# Shaping an antibody against a Paenibacillus monooxygenase

The target is an antibiotic biosynthesis monooxygenase from Paenibacillus: MYIEMLTIVVQEGFAEQVAARFTAPAEVEKAEGFLDLSVMAKRPSKGEQEVIVMIRWSSEAHWKAWEVSEPHLEGHRRERERGKPPFVVSSKSAVYAVHATKGPAGAE

The starting binder is an antibody Fv: VH: QVQLVQSGAEVKKPGSSVKVSCKASGYTFSTHLLHWVRQAPGQGLEWIGYILPLYDLTEYNQNFKDKATITADESTNTAYMELSSLRSEDTAFYFCARLGQGHAYWGQGTTVTVSS VL: DIQLTQSPSSLSASVGDRVTMSCKSSQSLSKVSKGDNLLAWYQQKPGKAPKLLIYWASKLASGVPSRFSGSGSGTDFTLTISSLQPEDIATYYCHQSLSGYTFGGGTKLEIK

Predicted complex (target, then binder):
Amino acid sequence: MYIEMLTIVVQEGFAEQVAARFTAPAEVEKAEGFLDLSVMAKRPSKGEQEVIVMIRWSSEAHWKAWEVSEPHLEGHRRERERGKPPFVVSSKSAVYAVHATKGPAGAE
Amino acid sequence: QVQLVQSGAEVKKPGSSVKVSCKASGYTFSTHLLHWVRQAPGQGLEWIGYILPLYDLTEYNQNFKDKATITADESTNTAYMELSSLRSEDTAFYFCARLGQGHAYWGQGTTVTVSS
Amino acid sequence: DIQLTQSPSSLSASVGDRVTMSCKSSQSLSKVSKGDNLLAWYQQKPGKAPKLLIYWASKLASGVPSRFSGSGSGTDFTLTISSLQPEDIATYYCHQSLSGYTFGGGTKLEIK
């Protein structure tokens, strides 16, 4: 399993706008190896709020195939043309290989 | 239109190797996973592994890790699967495939027969 | 490792019958956030490549007759043919793509 995390810091009051953009139906949900997407918001602090978009992929290969796919490149191109929304303070992405996972006891 | 065209039938002796080809057309070969699946006579389908050609990135079913080697040639849009140390149990129909959400494209299959 | 168990291993029915077959997974095939299930059904005729019938447990693939349907979630899934036709003689495989790529053992469907 491979996890992609996008960390977005927004001005307080805009976390739900970010969440709505990532919960709408999207091409990534059709990608081979896409497992899920979660949007999480941290409690606001000092007029800002951190939002994390976490995407789970079956493997590194599935994530890399998405990264070079036409739908992904098309979406990325549109975002660069529009520019960063004024309420976004910063954004950063990282990817992680999952080394271990625990489930509930007795779950299958 | 997506097409996967495989090489012809192979008859091999135990202990030898075989290399099956799969030529792709109608899509961008380098940026999509290409899978290999086998079917022994009268048996079900068994996933062997895949390649992402752009990165030469492979994953194998554990049962095939020491049996199969998957490679790709981006200049000819062709994937290859080599089976080593052939045994009679390796006699099967071998498919290449693109396995997507809502669509699947399969090669016509290649028979590999291992007999003494 | 996710294992798929199909039952029955073979099935005999008459033209016009409603036919069902089962696929059970050793682990849930549900996507966490949306409830979509990464289970597909394939039809395979002798000497031919498999043909996709159903994806995401219940979605009909393009060009597949509407007499085919899929149902179930989590670990238990069913393929249904509402009115069996002579051309439906085949072996049917379930397939999961949540973790690795696993096929069930197949259900061989014959006409009486």

The prefixes H: and L: mark the antibody's heavy and light chains, and residues without a prefix belong to the target. Numbering runs sequentially along each chain. All structures and binding outcomes here are a model's predictions, not measurements.

The site has two neighboring parts. A helix presents A61, H62, K64, A65 and V68, mostly to the heavy chain's CDR-H1 and CDR-H2 loops, with S58 and S59 just before it. Beside it, the stretch from E29 to D36 offers charged residues and the hydrophobic pair F34 and L35. At the start, H:H35 hydrogen-bonds to E32, and L:Y101 to both E32 and H62.

Each variant is built on the working design, the best one so far, and compared with it.

## H:Y50W/L:L38V

H:Y50 hydrogen-bonds to S59 and rests against A61 and H62, while L:L38 grazes F34 and L35. What happens if the first grows and the second shrinks?

The result is a predicted loss, and the model cannot place the antibody reliably. Tryptophan may crowd the start of the helix, though valine's shorter reach could also matter.

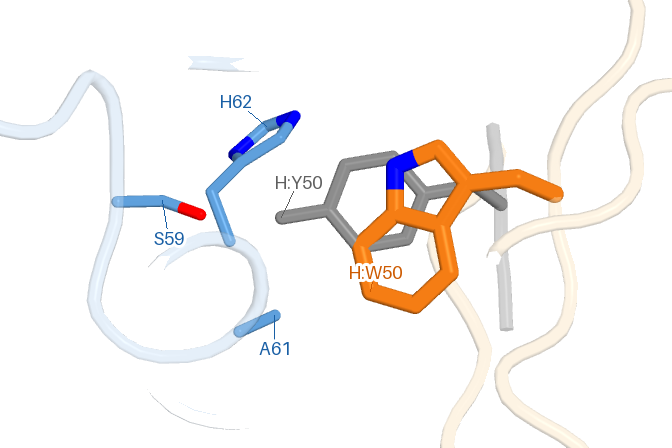
H:Y50W beside S59, A61 and H62, with the old side chain gray, the new one orange and target residues blue. The close-ups each come from a single predicted structure, whose polar contacts are dashed; the text follows the consensus of the predictions, so the two can differ.

## H:Y50R/H:L52F/L:L38I

Next to H:Y50 on the helix, H:L52 lies across A61, K64 and A65. How do arginine and phenylalanine fare here, with isoleucine at L:38 near F34 and L35?

They bring a large predicted loss, with no dependable binding arrangement. A charge and a rigid ring may both be hard to fit against these alanines, which leave the helix backbone close to the binder.

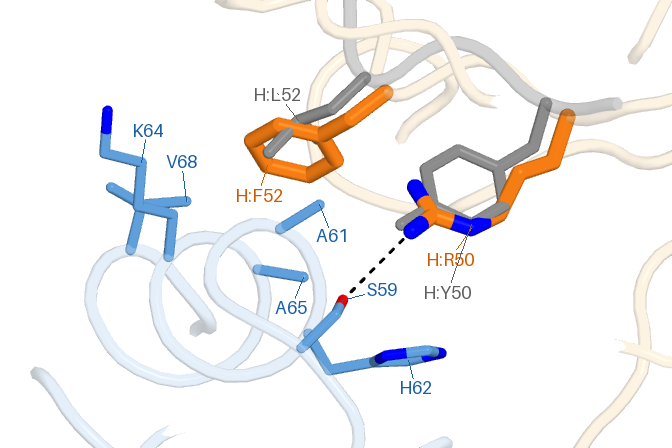
H:Y50R and H:L52F with S59 and the helix from A61 to V68.

## H:Y50G/L:S28P/L:K34Y

Suppose H:Y50 loses the side chain that meets S59, A61 and H62, and tyrosine replaces L:K34, the salt-bridge partner of E29. With proline also replacing L:S28, which has no steady contact, what changes?

Predicted binding stays about level, and the starting design is kept. None of the new residues holds a contact. H:L52 leaves A61, but H:L33 picks up E32, A61 and A65, which may compensate. Neither the tyrosine nor the salt bridge appears indispensable.

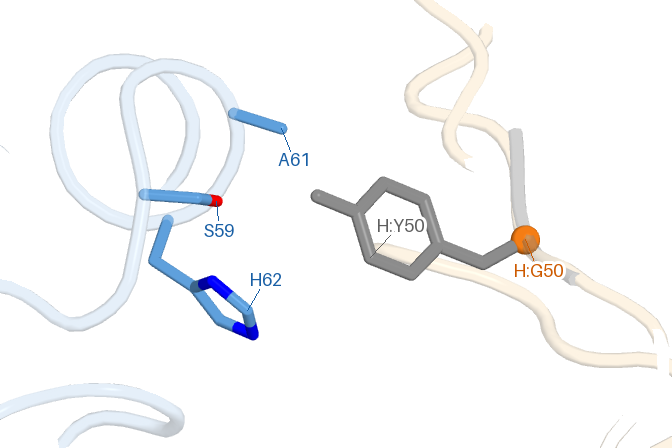
H:Y50G beside S59, A61 and H62.

## H:Y55H/H:L57T/L:L98I

H:Y55 covers K64 and V68, H:L57 meets A61 and K64, and the backbone of L:L98 hydrogen-bonds to S58. Can smaller, more polar residues serve at the first two, with isoleucine at the third?

The predicted effect is strongly negative, and the antibody's placement becomes uncertain. A plausible cause is reduced hydrophobic cover over V68 and the hydrocarbon stem of K64.

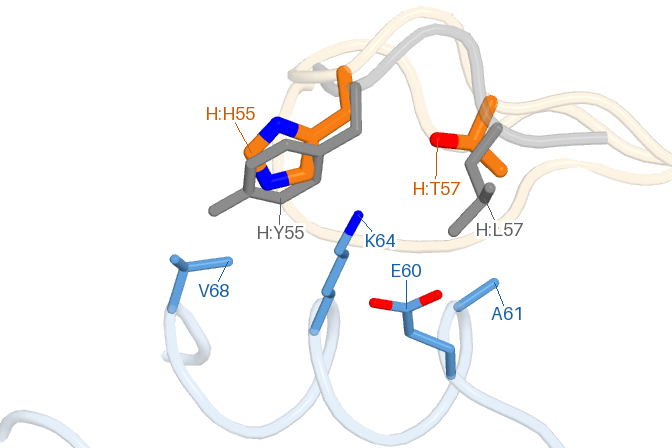
H:Y55H and H:L57T near E60, A61, K64 and V68.

## H:Y50F/H:G102Q/L:L98Y

Here H:Y50 gives up the hydroxyl that bonds to S59, H:G102, with no steady contact, gains a side chain, and L:L98, bonded to S58 through its backbone, becomes aromatic. Which way does this go?

It yields a predicted gain and becomes the working design. H:F50 still sits against A61 and H62, and H:E59 takes over the hydrogen bond to S59. L:Y98 settles on L35 in place of L:K31, and H:Q102 brushes K30. H:L33 gains E32, while H:L52 loses A61. The ring on L35 and the new partner for S59 may both help, but the mutations cannot be credited separately.

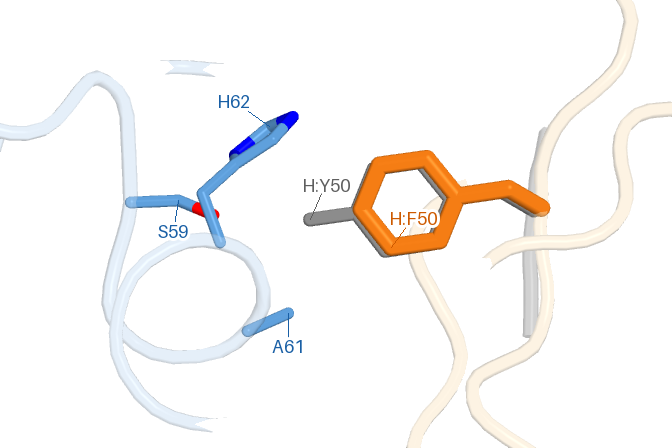
H:Y50F beside S59, A61 and H62.

## H:L52Q/L:Y98I

H:L52 now contacts K64 and A65, and L:Y98 covers L35. What do glutamine and isoleucine make of these places?

The predicted effect is negative. H:Q52 keeps only A65, and L:I98 trades L35 for a backbone hydrogen bond to S58. L:K31 also loses a hydrogen bond to the backbone of E29. New contacts from H:L33 to A61 and from H:L57 to K64 apparently do not make up for these losses.

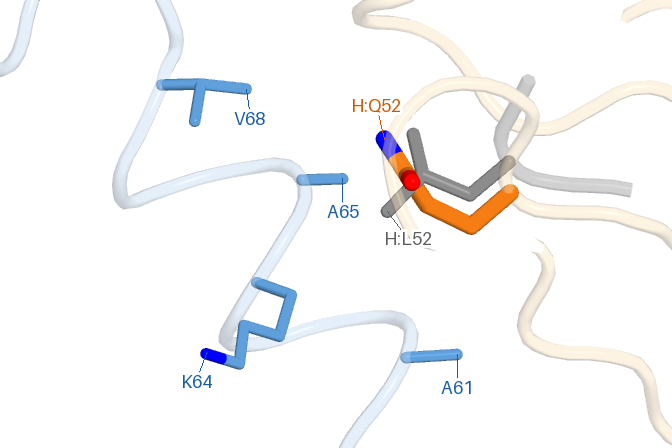
H:L52Q among A61, K64, A65 and V68.

## H:Y55T/H:L57W/L:L38I

Can aromatic bulk move along CDR-H2? This variant removes the H:Y55 ring from K64 and V68, puts tryptophan where H:L57 meets A61, and reshapes L:L38 at the edge of F34 and L35.

A large predicted loss follows, without a trustworthy model of the complex. Threonine probably cannot span the tyrosine's patch, and tryptophan may be too large beside A61.

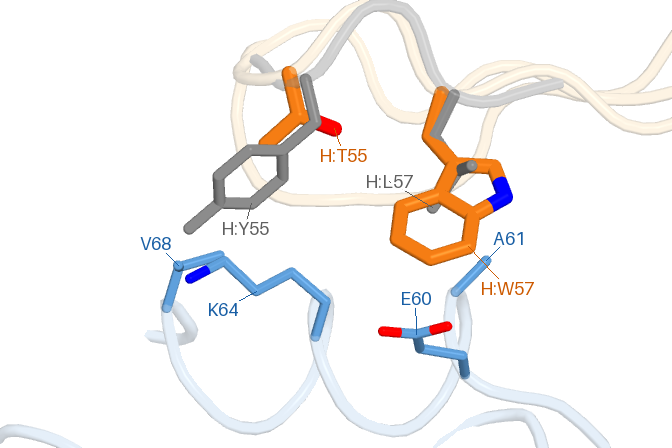
H:Y55T and H:L57W near E60, A61, K64 and V68.

## H:F50Y/H:Y55F

H:F50 lies against A61 and H62, and H:Y55 against K64 and V68. Does it matter which ring carries the hydroxyl?

Moving it produces a predicted loss, although both rings keep their neighbors and H:L52 regains A61. H:Y50 bonds to S59 again, and H:E59 lets go. Glutamate may be the better partner for S59, or the H:Y55 hydroxyl may contribute in a way the contacts do not reveal.

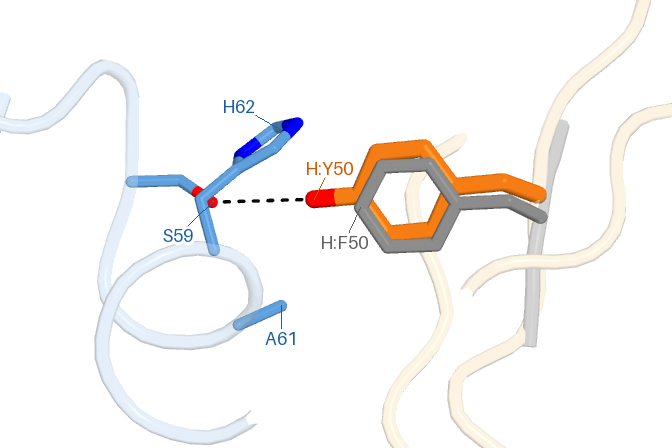
H:F50Y beside S59, A61 and H62.

## H:L33F/H:L57F/L:S97Y

H:L33 nestles among E32, H62 and A65, H:L57 meets A61, and L:S97 just reaches S58. What if all three become aromatic?

The predicted loss is large, and no reliable placement emerges. Crowding is a reasonable guess, particularly at H:33, where leucine already has close neighbors.

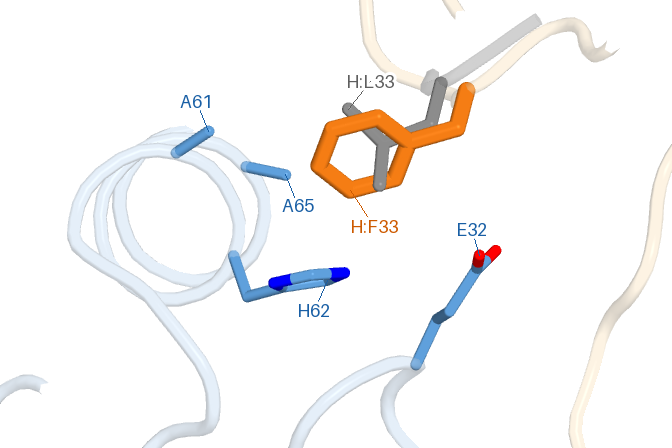
H:L33F among E32, A61, H62 and A65.

## H:F50T/H:Y55Q/L:Y101Q

And if three rings become polar side chains? H:F50 contacts A61 and H62, H:Y55 covers K64 and V68, and L:Y101 leans on H62 while hydrogen-bonding to it and to E32.

The predicted effect is sharply negative, leaving the binding geometry unresolved. Glutamine can form hydrogen bonds, but it probably cannot reproduce a tyrosine's broad face and firmly positioned hydroxyl. Any of the three mutations could contribute.

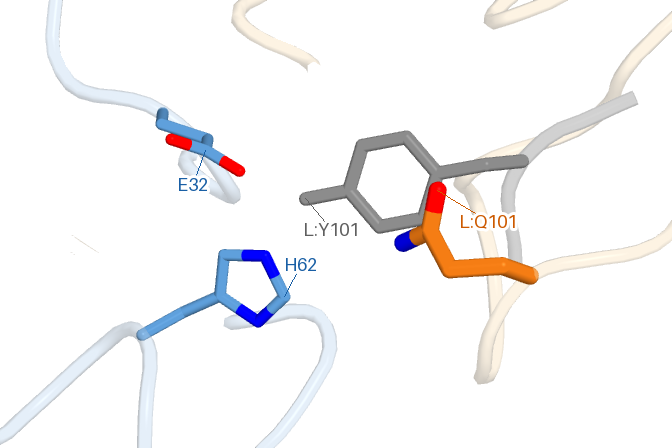
L:Y101Q beside E32 and H62.

## L:L38S/L:Y98V

L:L38 skims F34 and L35, and L:Y98 rests on L35. What comes of shrinking both?

There is essentially no predicted change, so the working design stands. L:S38 has no steady contact, but L:V98 keeps L35 and adds a backbone hydrogen bond to S58, as does L:S97. H:Q101 bonds to the backbone of E29 in place of L:K31. The exchanges appear to balance.

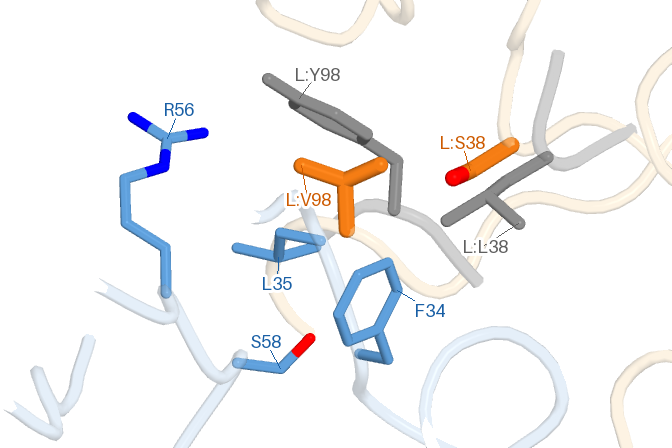
L:L38S and L:Y98V with F34, L35, R56 and S58.

## H:F50L/H:Q101I/L:L38F

H:F50 sits on A61 and H62, H:Q101 hydrogen-bonds to the backbone of A31, and L:L38 only grazes F34 and L35. How do leucine, isoleucine and phenylalanine compare?

Together they give a predicted gain, and all three enter the working design. L:F38 presses against F34 and L35, and H:I101 against E32. H:L50 touches the helix only lightly, but H:L33 and H:E59 reach A61, and H:L57 reaches E60. Broader packing may outweigh the lost hydrogen bonds from H:Q101 to A31 and from L:K31 to E29.

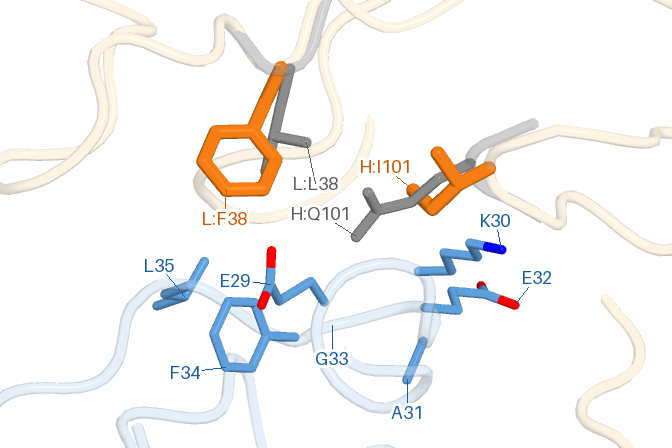
H:Q101I and L:L38F along the target stretch from E29 to L35.

## H:I101P/L:K31L/L:N37R

H:I101 contacts E32, L:K31 brushes L35, and L:N37 has no steady partner. What do proline, leucine and arginine do in their places?

This variant shows a predicted loss. H:P101 retains E32, L:L31 lies on L35, and L:R37 just reaches E29, but L:F38 slips off F34 and H:E59 off A61. Proline's constrained backbone may distort CDR-H3, though the contacts do not settle the cause.

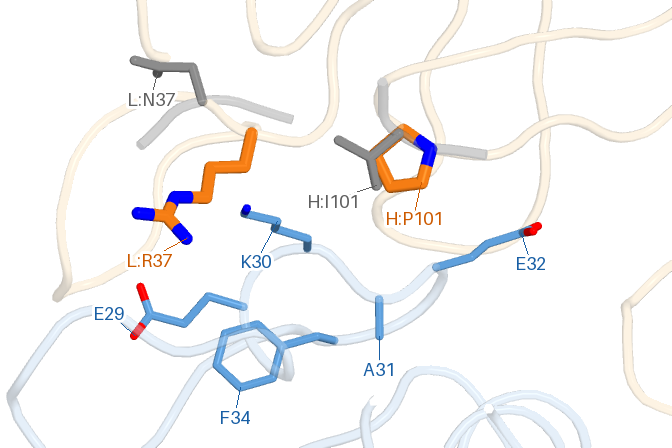
H:I101P and L:N37R near E29, K30, A31, E32 and F34.

## H:L33Q/H:L54I

By now H:L33 touches E32, A61, H62 and A65, while H:L54 meets V68. Will residues of similar size behave the same way?

The outcome is a large predicted loss, with no convincing bound arrangement. Burying a polar amide at H:33 may cost it favorable contacts with water, though the altered branching at H:54 cannot be excluded.

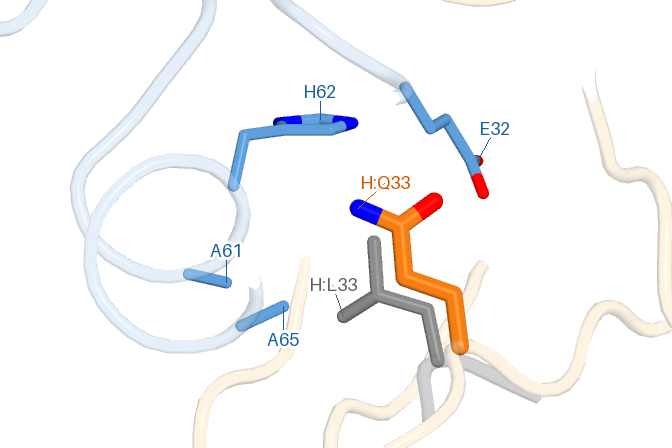
H:L33Q, laid onto the working design's pose, with E32, A61, H62 and A65.

## H:L50K/H:L52Y/H:I101F

H:L50 skims A61 and H62, H:L52 lies on K64 and A65, and H:I101 meets E32. How does the site respond to a lysine and two rings?

The predicted effect is strongly negative, and the model finds no secure placement. This echoes H:Y50R/H:L52F/L:L38I, suggesting that a positive charge at H:50, a ring at H:52, or both fit the helix poorly.

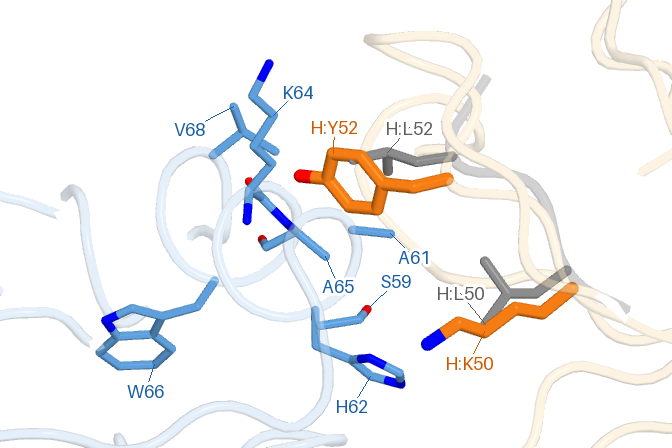
H:L50K and H:L52Y, laid onto the working design's pose, with S59 and the helix from A61 to V68.

## L:N37R/L:S97N

L:N37 holds no steady contact, and L:S97 only brushes S58. Do mutations this peripheral make a difference?

Their predicted effect is positive, and both join the working design. L:R37 has no steady partner, L:N97 still only brushes S58, and the contacts of H:E59 with A61 and L:F38 with F34 disappear. The contacts do not explain the gain.

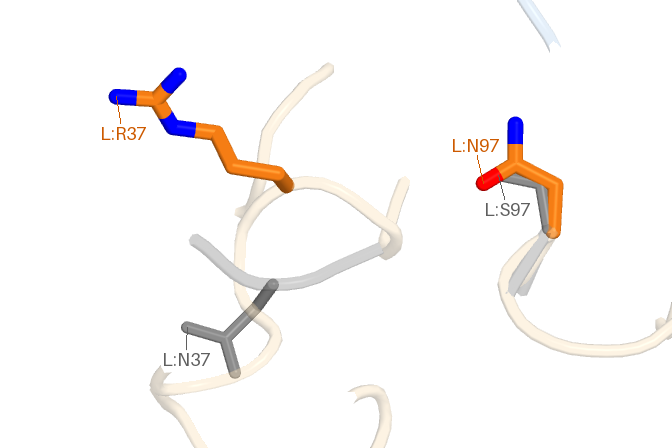
L:N37R and L:S97N, with no target residue close enough to be drawn.

## H:L52M/H:L57P/L:Y98R

H:L52 covers K64 and A65, H:L57 spans E60, A61 and K64, and L:Y98 rests on L35. What follows from methionine, proline and arginine here?

The answer is a predicted loss. H:M52 adds A61, but H:P57 keeps only A61, H:Y55 loses V68, and L:R98 merely grazes L35 and S58. Thinner packing on both parts of the site is the likely reason.

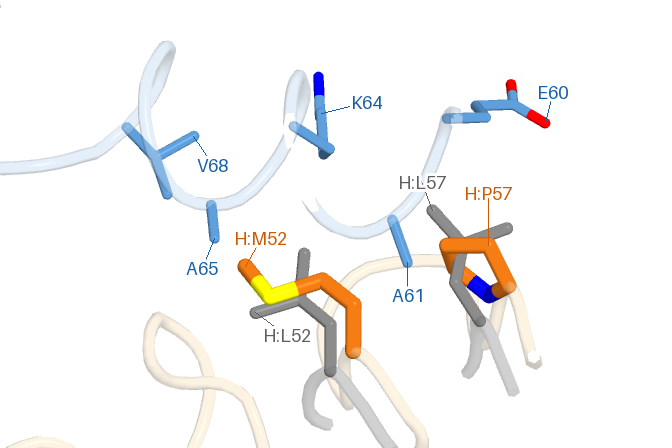
H:L52M and H:L57P with E60, A61, K64, A65 and V68.

## The resulting design and what the target favors

The best design carries H:Y50L/H:Q101I/H:G102Q/L:N37R/L:L38F/L:S97N/L:L98Y. It shows a large predicted gain over the start, and its interface is modelled with confidence.

Its sequence is: VH: QVQLVQSGAEVKKPGSSVKVSCKASGYTFSTHLLHWVRQAPGQGLEWIGLILPLYDLTEYNQNFKDKATITADESTNTAYMELSSLRSEDTAFYFCARLGIQHAYWGQGTTVTVSS VL: DIQLTQSPSSLSASVGDRVTMSCKSSQSLSKVSKGDRFLAWYQQKPGKAPKLLIYWASKLASGVPSRFSGSGSGTDFTLTISSLQPEDIATYYCHQNYSGYTFGGGTKLEIK

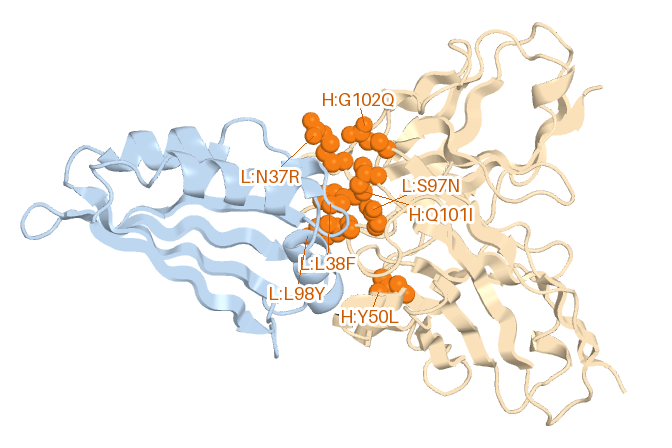
The whole final complex, with the target pale blue, the binder pale orange and side chains that differ from the start as orange spheres.

Every variant combines mutations, so preferences at single positions remain inferences. Along the helix, the predictions favor medium-sized hydrophobic side chains and one well-placed ring. H:L33 sits among E32, A61, H62 and A65, H:L52 covers K64 and A65, H:L57 spans E60, A61 and K64, and H:Y55 lies over K64 and V68. Every variant that alters one of these four shows a predicted loss. H:50 is more permissive: phenylalanine and leucine both accompany gains, and it need not hydrogen-bond to S59.

Around E32, the favored design keeps the hydrogen bonds from H:H35 and L:Y101, the latter also holding H62, and adds nonpolar contact from H:I101. Over L35, it places the rings of L:F38 and L:Y98, although smaller residues there are tolerated in one variant.

The predictions argue against combining a positive charge at H:50 with a ring at H:52, against rings or polar replacements at H:33, H:52 and H:57, and against proline at H:57 or H:101. They favor keeping the tyrosines at H:55 and L:101, within a close-fitting hydrophobic surface that still gives E32 and H62 their hydrogen-bond partners.